# Mutating a minibinder against a profilin-like protein

The target is a profilin-like protein from the fly Teleopsis dalmanni. The site comprises its N-terminal and C-terminal helices and the chain ends beside them.

Target sequence: MSWQEYMDNHLLSSKCIDKACIAGLDGNVWAQSKDFAVTKDELSMLISGFENMNVLVNNGVNLAGQRFIYISGSDSIVRARLGKDGVHCMKTKQAVIVSTYNDPIQPQQVAMVVEKLGEHLLNCDY

Starting 65-residue binder: QSAEEREARRQFAFVKKKLAEAKEKGEKELSPPLRFSVHMFLTDFADYEAAKIVKAMAKKFPNAQ

Backbone model:
């Protein structure tokens, strides 16, 4: 079973997420939805932003060539928006889950799905 | 049945299918994503049905636990 099948079954099956990516903290992609061309540089910038939010506040959250405006975050959560669309990212011990959503999906729906999955990874030391 | 029960049965079907595929390919160890799918199912469903599924899986993959 691949990380792609994992993401498809546990994340994309919710039907509230448009595009998603699961990557290691080294910026290497484990799973990536079709046409979500997130680069290693974009992931590296995002990952650094969990520890230093000014990176994301000043540069935006850049994903697949789109710049999202930083809204809020913590050491494990980053939330950003571009108009009616948004992203919810969660960092775990070994990975980052990156999810985009479109209007009319509410941020809380995406947060519940992404954070449940991220907590399970953490419980498995990932 | 509740939405939680339907999701549990869907996840069981998914895990069962992937375990059967791993066995058919002769895999000696569960891949990390499959191992985590099994763990996620077990932690989300600690009821009677989950216990029966755990016993069946433990027999099929004695080293996965």
């Amino acid at each position: 079973m691949s990380w792609q099948e994992y993401m498809d079954n546990h994340l994309l099956s919710s039907k509230c997420i448009d595009k998603a990516c699961i990557a290691g903290l080294d910026g290497n992609v484990w799973a990536q939805s079709k046409d979500f061309a997130v680069t290693k540089d974009e992931l590296s910038m995002l990952i650094s932003g969990f520890e230093n939010m000014n990176v994301l506040v000043n540069n935006g959250v850049n994903l697949a060539g789109q710049r999202f405006i930083y809204i809020s975050g913590s050491d494990s959560i980053v939330r950003a928006r571009l108009g009616k669309d948004g992203v919810h990212c969660m960092k775990t011990k070994q990975a980052v889950i990156v999810s985009t959503y479109n209007d009319p999906i509410q941020p809380q729906q995406v947060a519940m799905v992404v954070e449940k999955l991220g907590e399970h990874l953490l419980n498995c030391d990932y | 049945q509740s939405a939680e029960e339907r999701e549990a049965r869907r996840q069981f079907a998914f895990v069962k299918k992937k375990l059967a595929e791993a066995k058919e390919k002769g895999e000696k160890e569960l891949s990390p994503p499959l191992r985590f799918s099994v763990h996620m199912f077990l932690t989300d469903f600690a009821d009677y049905e989950a216990a029966k599924i755990v016993k069946a899986m433990a027999k099929k993959f004695p080293n996965a636990q």

All structures and binding outcomes here come from computation, and none has been measured. Each mutant is made from the best design so far and compared with it, and a mutation is carried forward only if it improves predicted binding.

Mutant 1. Arg10, in the binder's first helix, hydrogen-bonds to target Asn9 and Ser13. In the model, does Arg10Pro tighten or loosen the complex? Result: It loosens the modelled complex greatly, and no reliable pose emerges. Proline cannot supply arginine's hydrogen bonds and probably distorts the helix too.

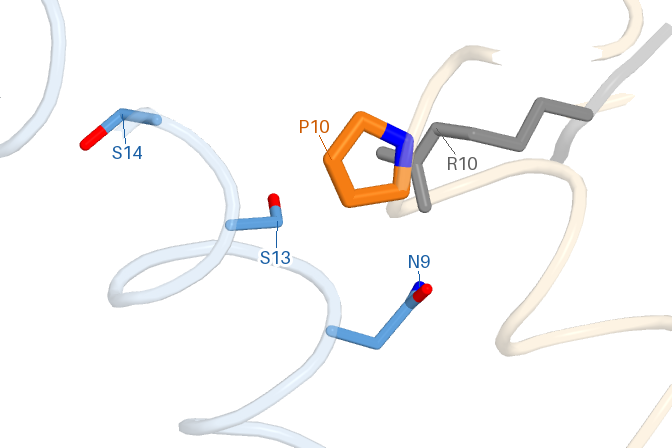
Arg10Pro laid onto the earlier pose, with the old side chain gray, the new one orange, and target Asn9, Ser13 and Ser14 blue. Only one of the repeated predictions is pictured each time, with dashes for its possible hydrogen bonds; only those that persist from model to model count as bonds in the text.

Mutant 2. Phe14, in the binder's first helix, rests against target Met1 and Asn9. Is Phe14Ser expected to improve or spoil binding? Result: It is expected to spoil it badly. The binder cannot be placed with confidence, and serine is probably too small to cover the surface that the ring covers.

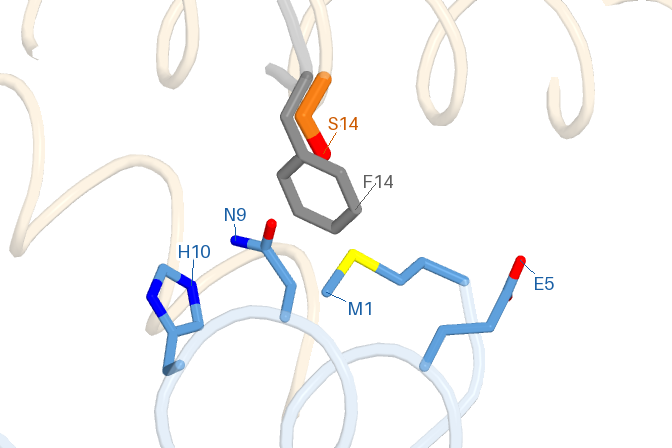
Phe14Ser laid onto the earlier pose, near target Met1, Glu5, Asn9 and His10.

Mutant 3. Lys18, in the binder's first helix, touches target Met1 and forms a salt bridge with Glu5. What is the predicted binding consequence of Lys18His? Result: Enhanced predicted binding, so the mutation is kept. Histidine retains the Met1 contact without the salt bridge. Its compact ring may suit methionine better than a flexible, charged chain does, though the contacts alone do not explain the gain.

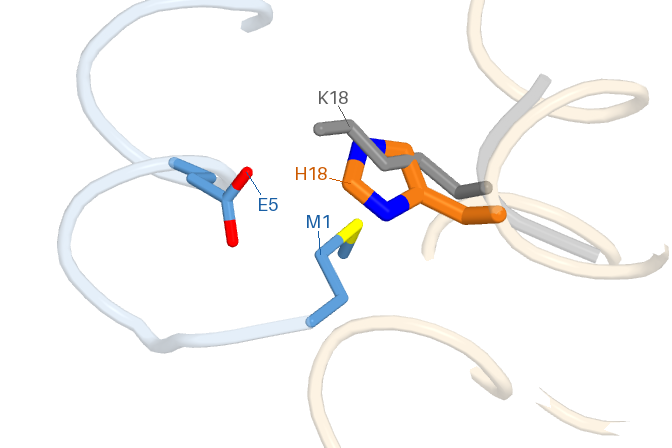
Lys18His beside target Met1 and Glu5.

Mutant 4. Phe36, in the binder's second helix, sits among target Trp3, Tyr6, Leu121, Cys124 and Tyr126. How would Phe36Leu change engagement with the target? Result: Predicted engagement is about the same, so Phe36 stays. Leucine reaches the same residues, suggesting that this hydrophobic patch does not require an aromatic partner. Binder Phe14 also gains contact with target Glu5, and binder Arg35 hydrogen-bonds to the target's Cys124 backbone.

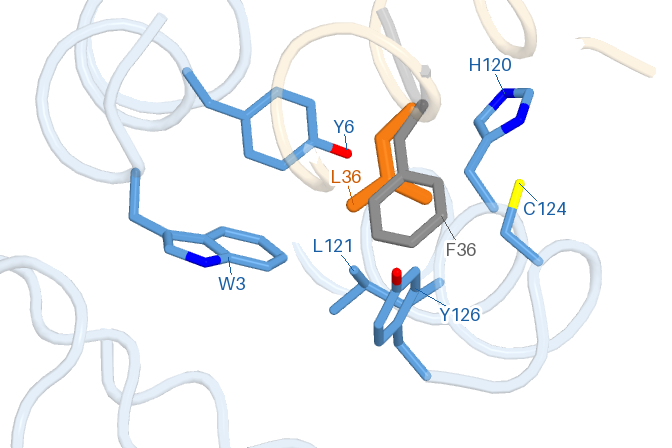
Phe36Leu among target Trp3, Tyr6, His120, Leu121, Cys124 and Tyr126.

Mutant 5. Ser31, in a binder loop, hydrogen-bonds to the backbone of target Met1. Does Ser31Trp at least match the best design so far? Result: No, its predicted binding falls far short. Tryptophan keeps the bond and lies against Met1, and binder Arg35 bonds to the target's Cys124 backbone, but binder Pro33 loses target Ser2. The bulky ring may disturb the fit around the target's N-terminus.

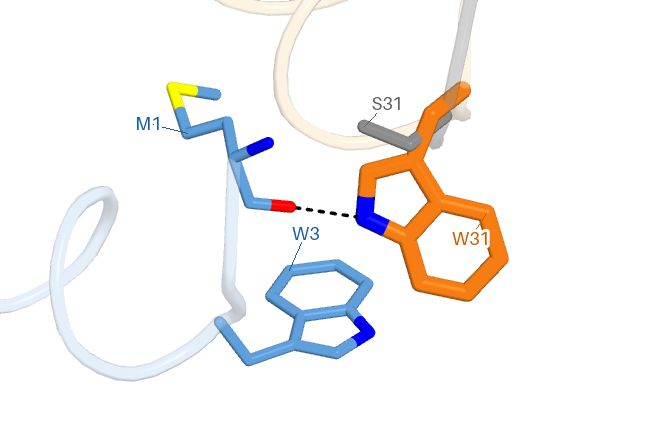
Ser31Trp beside target Met1 and Trp3.

Mutant 6. Arg35, in the binder's second helix, only grazes target Cys124. Does Arg35Tyr tighten or loosen the modelled complex? Result: Neither; the modelled complex holds about as well, and Arg35 stays. Tyrosine makes no lasting target contact, so this position probably contributes little.

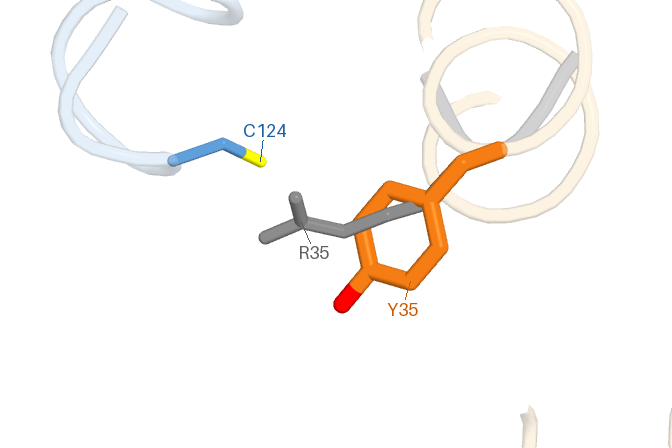
Arg35Tyr near target Cys124.

Mutant 7. Pro33, early in the binder's second helix, nestles against target Met1, Ser2, Trp3 and Tyr6. Does Pro33Gly tend to improve or spoil binding? Result: It is predicted to spoil it severely. Glycine merely brushes Met1 and Tyr6. Losing the ring likely removes both a close-fitting nonpolar surface and backbone rigidity.

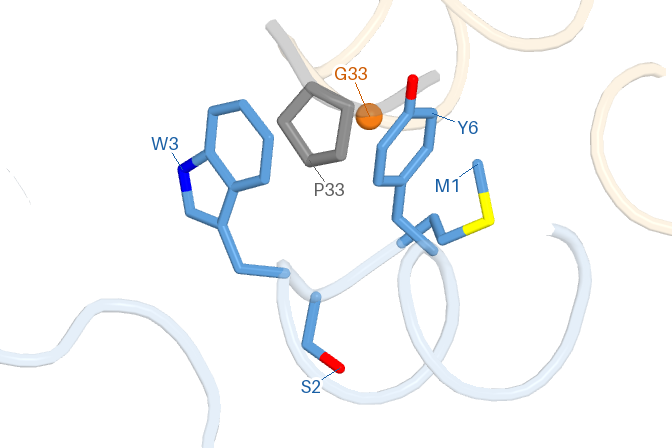
Pro33Gly with target Met1, Ser2, Trp3 and Tyr6.

Mutant 8. Leu34, in the binder's second helix, leans on target Met1. What does Leu34Glu mean for binding? Result: Greatly reduced predicted binding, with no dependable pose. A carboxylate is costly to remove from water and is probably a poor neighbour for the nonpolar methionine side chain.

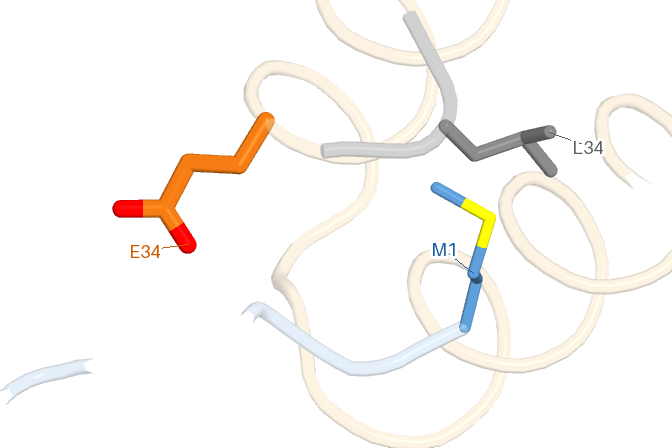
Leu34Glu laid onto the earlier pose, beside target Met1.

Mutant 9. Binder Phe36 occupies the patch formed by target Trp3, Tyr6, Leu121, Cys124 and Tyr126. How would Phe36Ile change engagement? Result: It strengthens predicted engagement and is carried forward with His18. Isoleucine touches all of these except Leu121 in this structure. Since the equally sized leucine brings no gain, the benefit may come from isoleucine's shape, which branches close to the backbone.

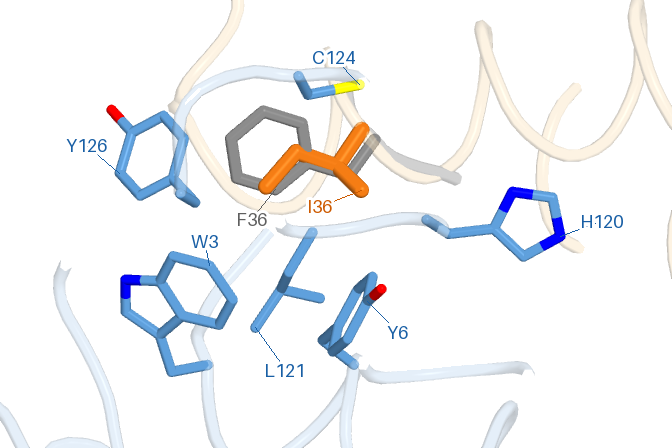
Phe36Ile among target Trp3, Tyr6, His120, Leu121, Cys124 and Tyr126.

Mutant 10. Ser37, in the binder's second helix, hydrogen-bonds to target His10. Is Ser37Lys at least as good as the best design so far? Result: No, it is predicted to bind far less well, and its placement is uncertain. A long, charged lysine probably cannot fit where serine approaches the target so closely.

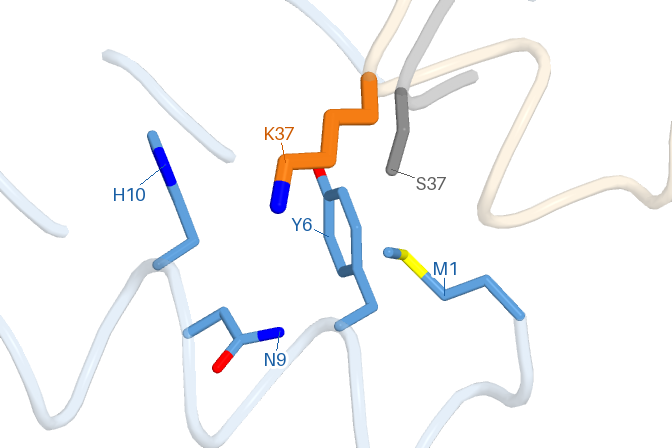
Ser37Lys with target Met1, Tyr6, Asn9 and His10.

Mutant 11. Binder Phe14 lies against target Met1 and Asn9. In the model, does Phe14Tyr tighten or loosen the complex? Result: It loosens the modelled complex. Tyrosine keeps both contacts and adds a hydrogen bond to the target's Glu5 backbone, while binder Ser37 reaches target Met1. These gains do not explain the loss, although the new bond may not repay the cost of stripping water from the hydroxyl.

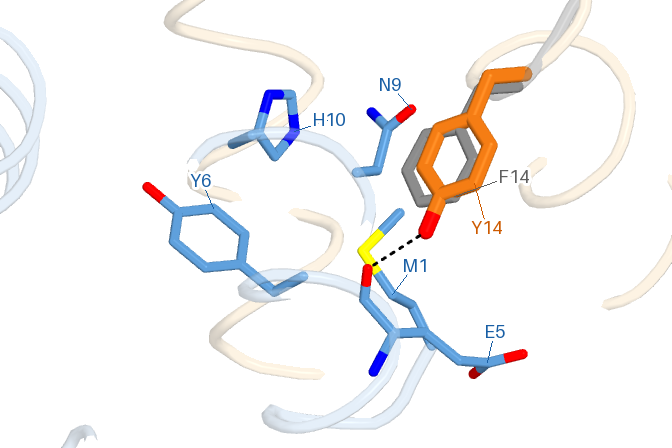
Phe14Tyr with target Met1, Glu5, Tyr6, Asn9 and His10.

Mutant 12. Asp44, in the binder's second helix, forms a salt bridge with target Lys116 and a hydrogen bond with His120. Is Asp44Trp likely to improve or spoil binding? Result: It is expected to spoil it. Tryptophan finds no stable partner, and binder Arg10 loses its bond to target Ser13. New contacts from binder Arg35, Ile36 and Ser37 apparently cannot make up for the lost polar interactions.

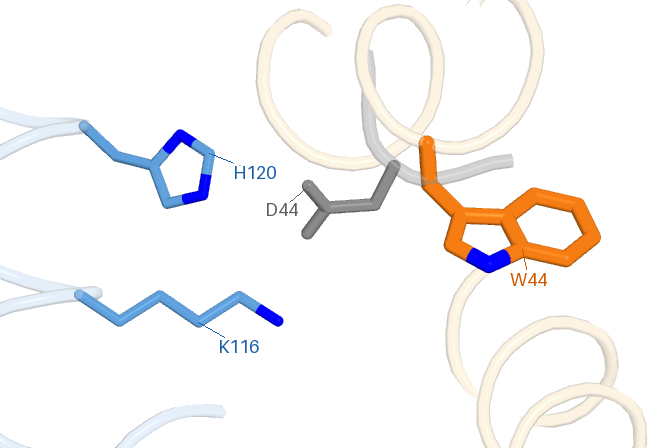
Asp44Trp near target Lys116 and His120.

Mutant 13. Pro32, at the start of the binder's second helix, touches target Tyr126. What is the binding consequence of Pro32Phe? Result: Sharply reduced predicted binding. No convincing pose is found, perhaps because the larger ring crowds the target around Tyr126.

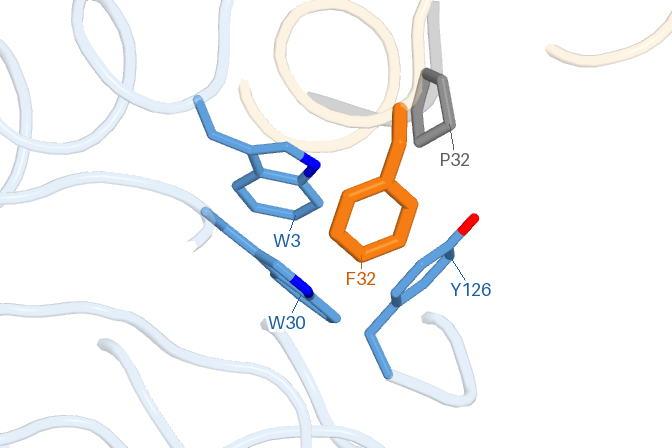
Pro32Phe laid onto the earlier pose, near target Trp3, Trp30 and Tyr126.

Mutant 14. Gln11, in the binder's first helix, hydrogen-bonds to target Asn9. How would Gln11Thr alter engagement? Result: It greatly weakens predicted engagement, leaving the pose unresolved. Threonine is probably too short to reach Asn9, and it is less favorable in a helix.

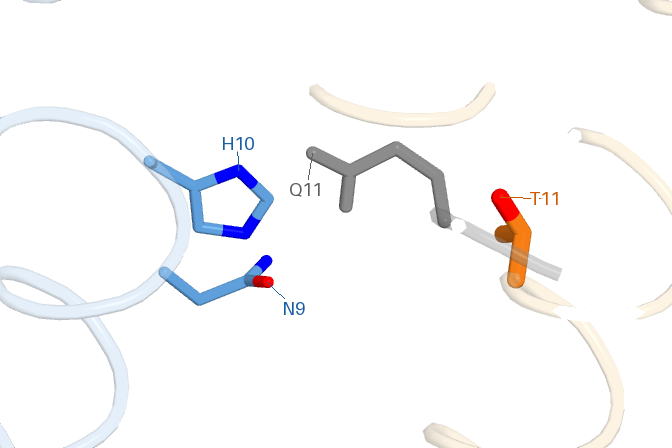
Gln11Thr laid onto the earlier pose, near target Asn9 and His10.

Mutant 15. Binder Arg10 hydrogen-bonds to target Ser13 and to both the side chain and backbone of Asn9. Does Arg10Thr clear the bar set by the best design so far? Result: No, predicted binding falls far below it, with no trustworthy pose. Threonine and proline both fare badly here, which suggests that arginine's reach and hydrogen bonds matter, though either replacement could also weaken the helix.

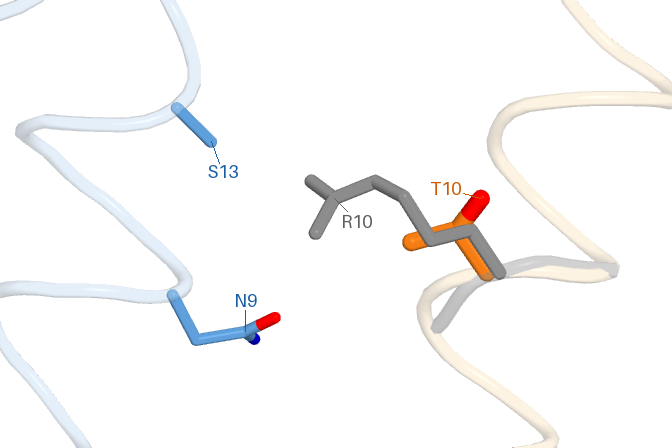
Arg10Thr laid onto the earlier pose, near target Asn9 and Ser13.

Mutant 16. Binder Asp44 pairs with target Lys116 and hydrogen-bonds to His120. Does Asp44Glu tighten or loosen the computed complex? Result: It tightens the computed complex and is kept alongside His18 and Ile36. Glutamate preserves both interactions and also lies against both partners, while binder Ser37 gains contact with target Met1. The extra methylene probably lets the acid reach its partners more comfortably.

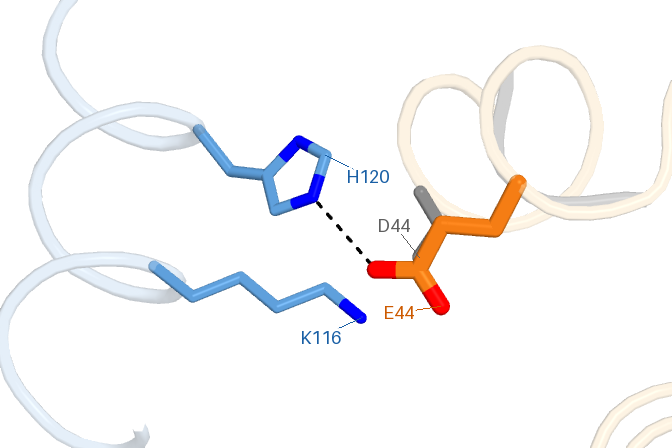
Asp44Glu beside target Lys116 and His120.

Mutant 17. Binder Ile36 now contacts target Trp3, Tyr6, Leu121, Cys124 and Tyr126. Would Ile36Trp improve or spoil binding? Result: It is predicted to spoil it badly. Tryptophan keeps all but Cys124, and binder Arg35, Ser37 and Met40 lose contacts with target Cys124, Met1 and Tyr6, respectively. The patch accepts phenylalanine, leucine and isoleucine, so tryptophan probably exceeds the available room.

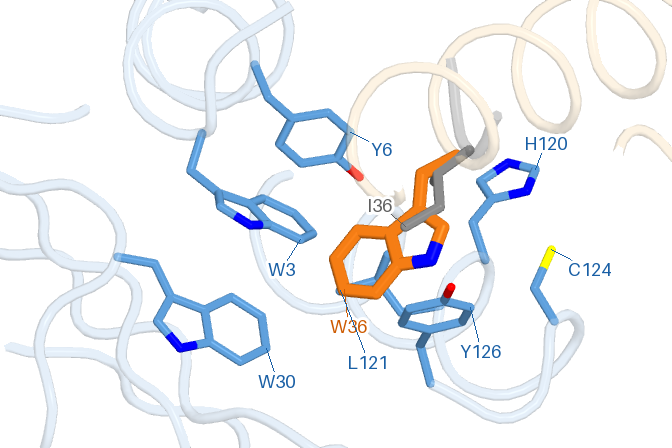
Ile36Trp among target Trp3, Tyr6, Trp30, His120, Leu121, Cys124 and Tyr126.

Mutant 18. Binder Pro32 rests on target Tyr126. What does Pro32Ala do to binding? Result: Predicted binding is essentially unaltered, so Pro32 stays. Alanine touches target Trp3 as well as Tyr126. Taken with Pro32Phe, this suggests that small size matters more here than the proline ring itself.

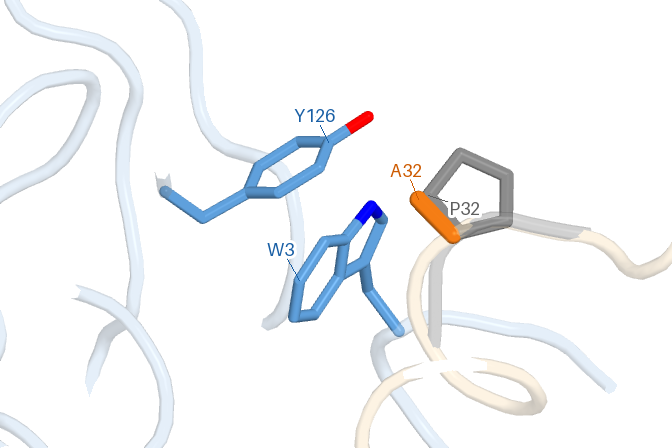
Pro32Ala beside target Trp3 and Tyr126.

Mutant 19. Binder Phe14 contacts target Met1 and Asn9. How would Phe14Asp change engagement? Result: It weakens predicted engagement. Aspartate hydrogen-bonds to Asn9 but leaves Met1, and binder Arg10 and Gln11 lose their own bonds to Asn9. Binder Gln11 and Pro32 gain contacts with target His10 and Trp3, respectively, which seem too little to offset the lost ring and bonds.

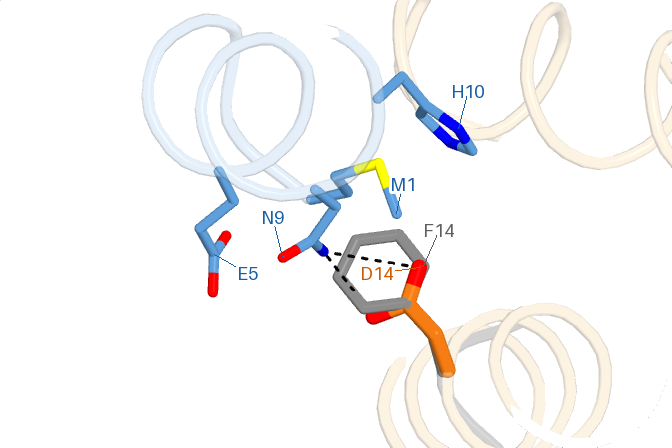
Phe14Asp with target Met1, Glu5, Asn9 and His10.

The best design overall is mutant 16, which combines Lys18His, Phe36Ile and Asp44Glu. It is predicted to bind far better than the starting design, and its interface is modelled with confidence.

Final sequence: QSAEEREARRQFAFVKKHLAEAKEKGEKELSPPLRISVHMFLTEFADYEAAKIVKAMAKKFPNAQ

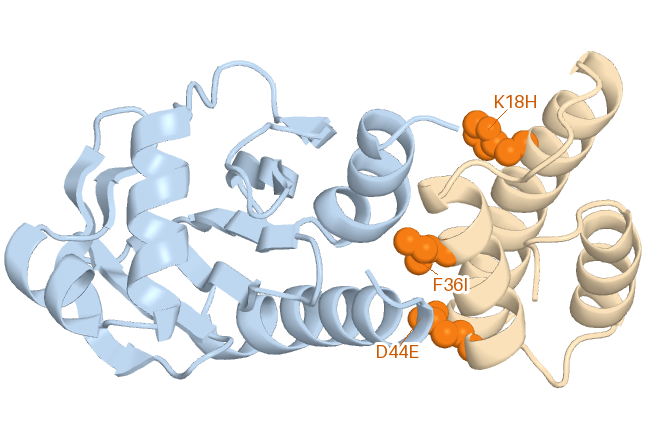
The final complex, with the target pale blue, the binder pale orange, and the side chains from Lys18His, Phe36Ile and Asp44Glu as orange spheres.

At the target's hydrophobic patch of Trp3, Tyr6, Leu121, Cys124 and Tyr126, the predictions favor a medium-sized nonpolar side chain at binder position 36, with isoleucine the best of those tried. Nearby, binder position 32 suits a small residue, either proline or alanine. Around target Met1, they favor binder Phe14, His18, Ser31, Pro33 and Leu34.

The favored polar contacts are binder Arg10 and Gln11 with target Asn9, binder Arg10 with target Ser13, and binder Ser37 with target His10. Binder position 44 suits an acid, preferably glutamate, facing target Lys116 and His120. Binder position 35 tolerates tyrosine, while binder His39, Met40 and Thr43 touch the target but remain untested.

The predictions argue against bulky side chains at binder positions 31, 32 and 37, tryptophan at 36 or 44, glycine at 33, an acid at 34, polar replacements for Phe14, and shorter residues at 10 and 11. They favor side chains that fit the available space while preserving their neighbours' interactions.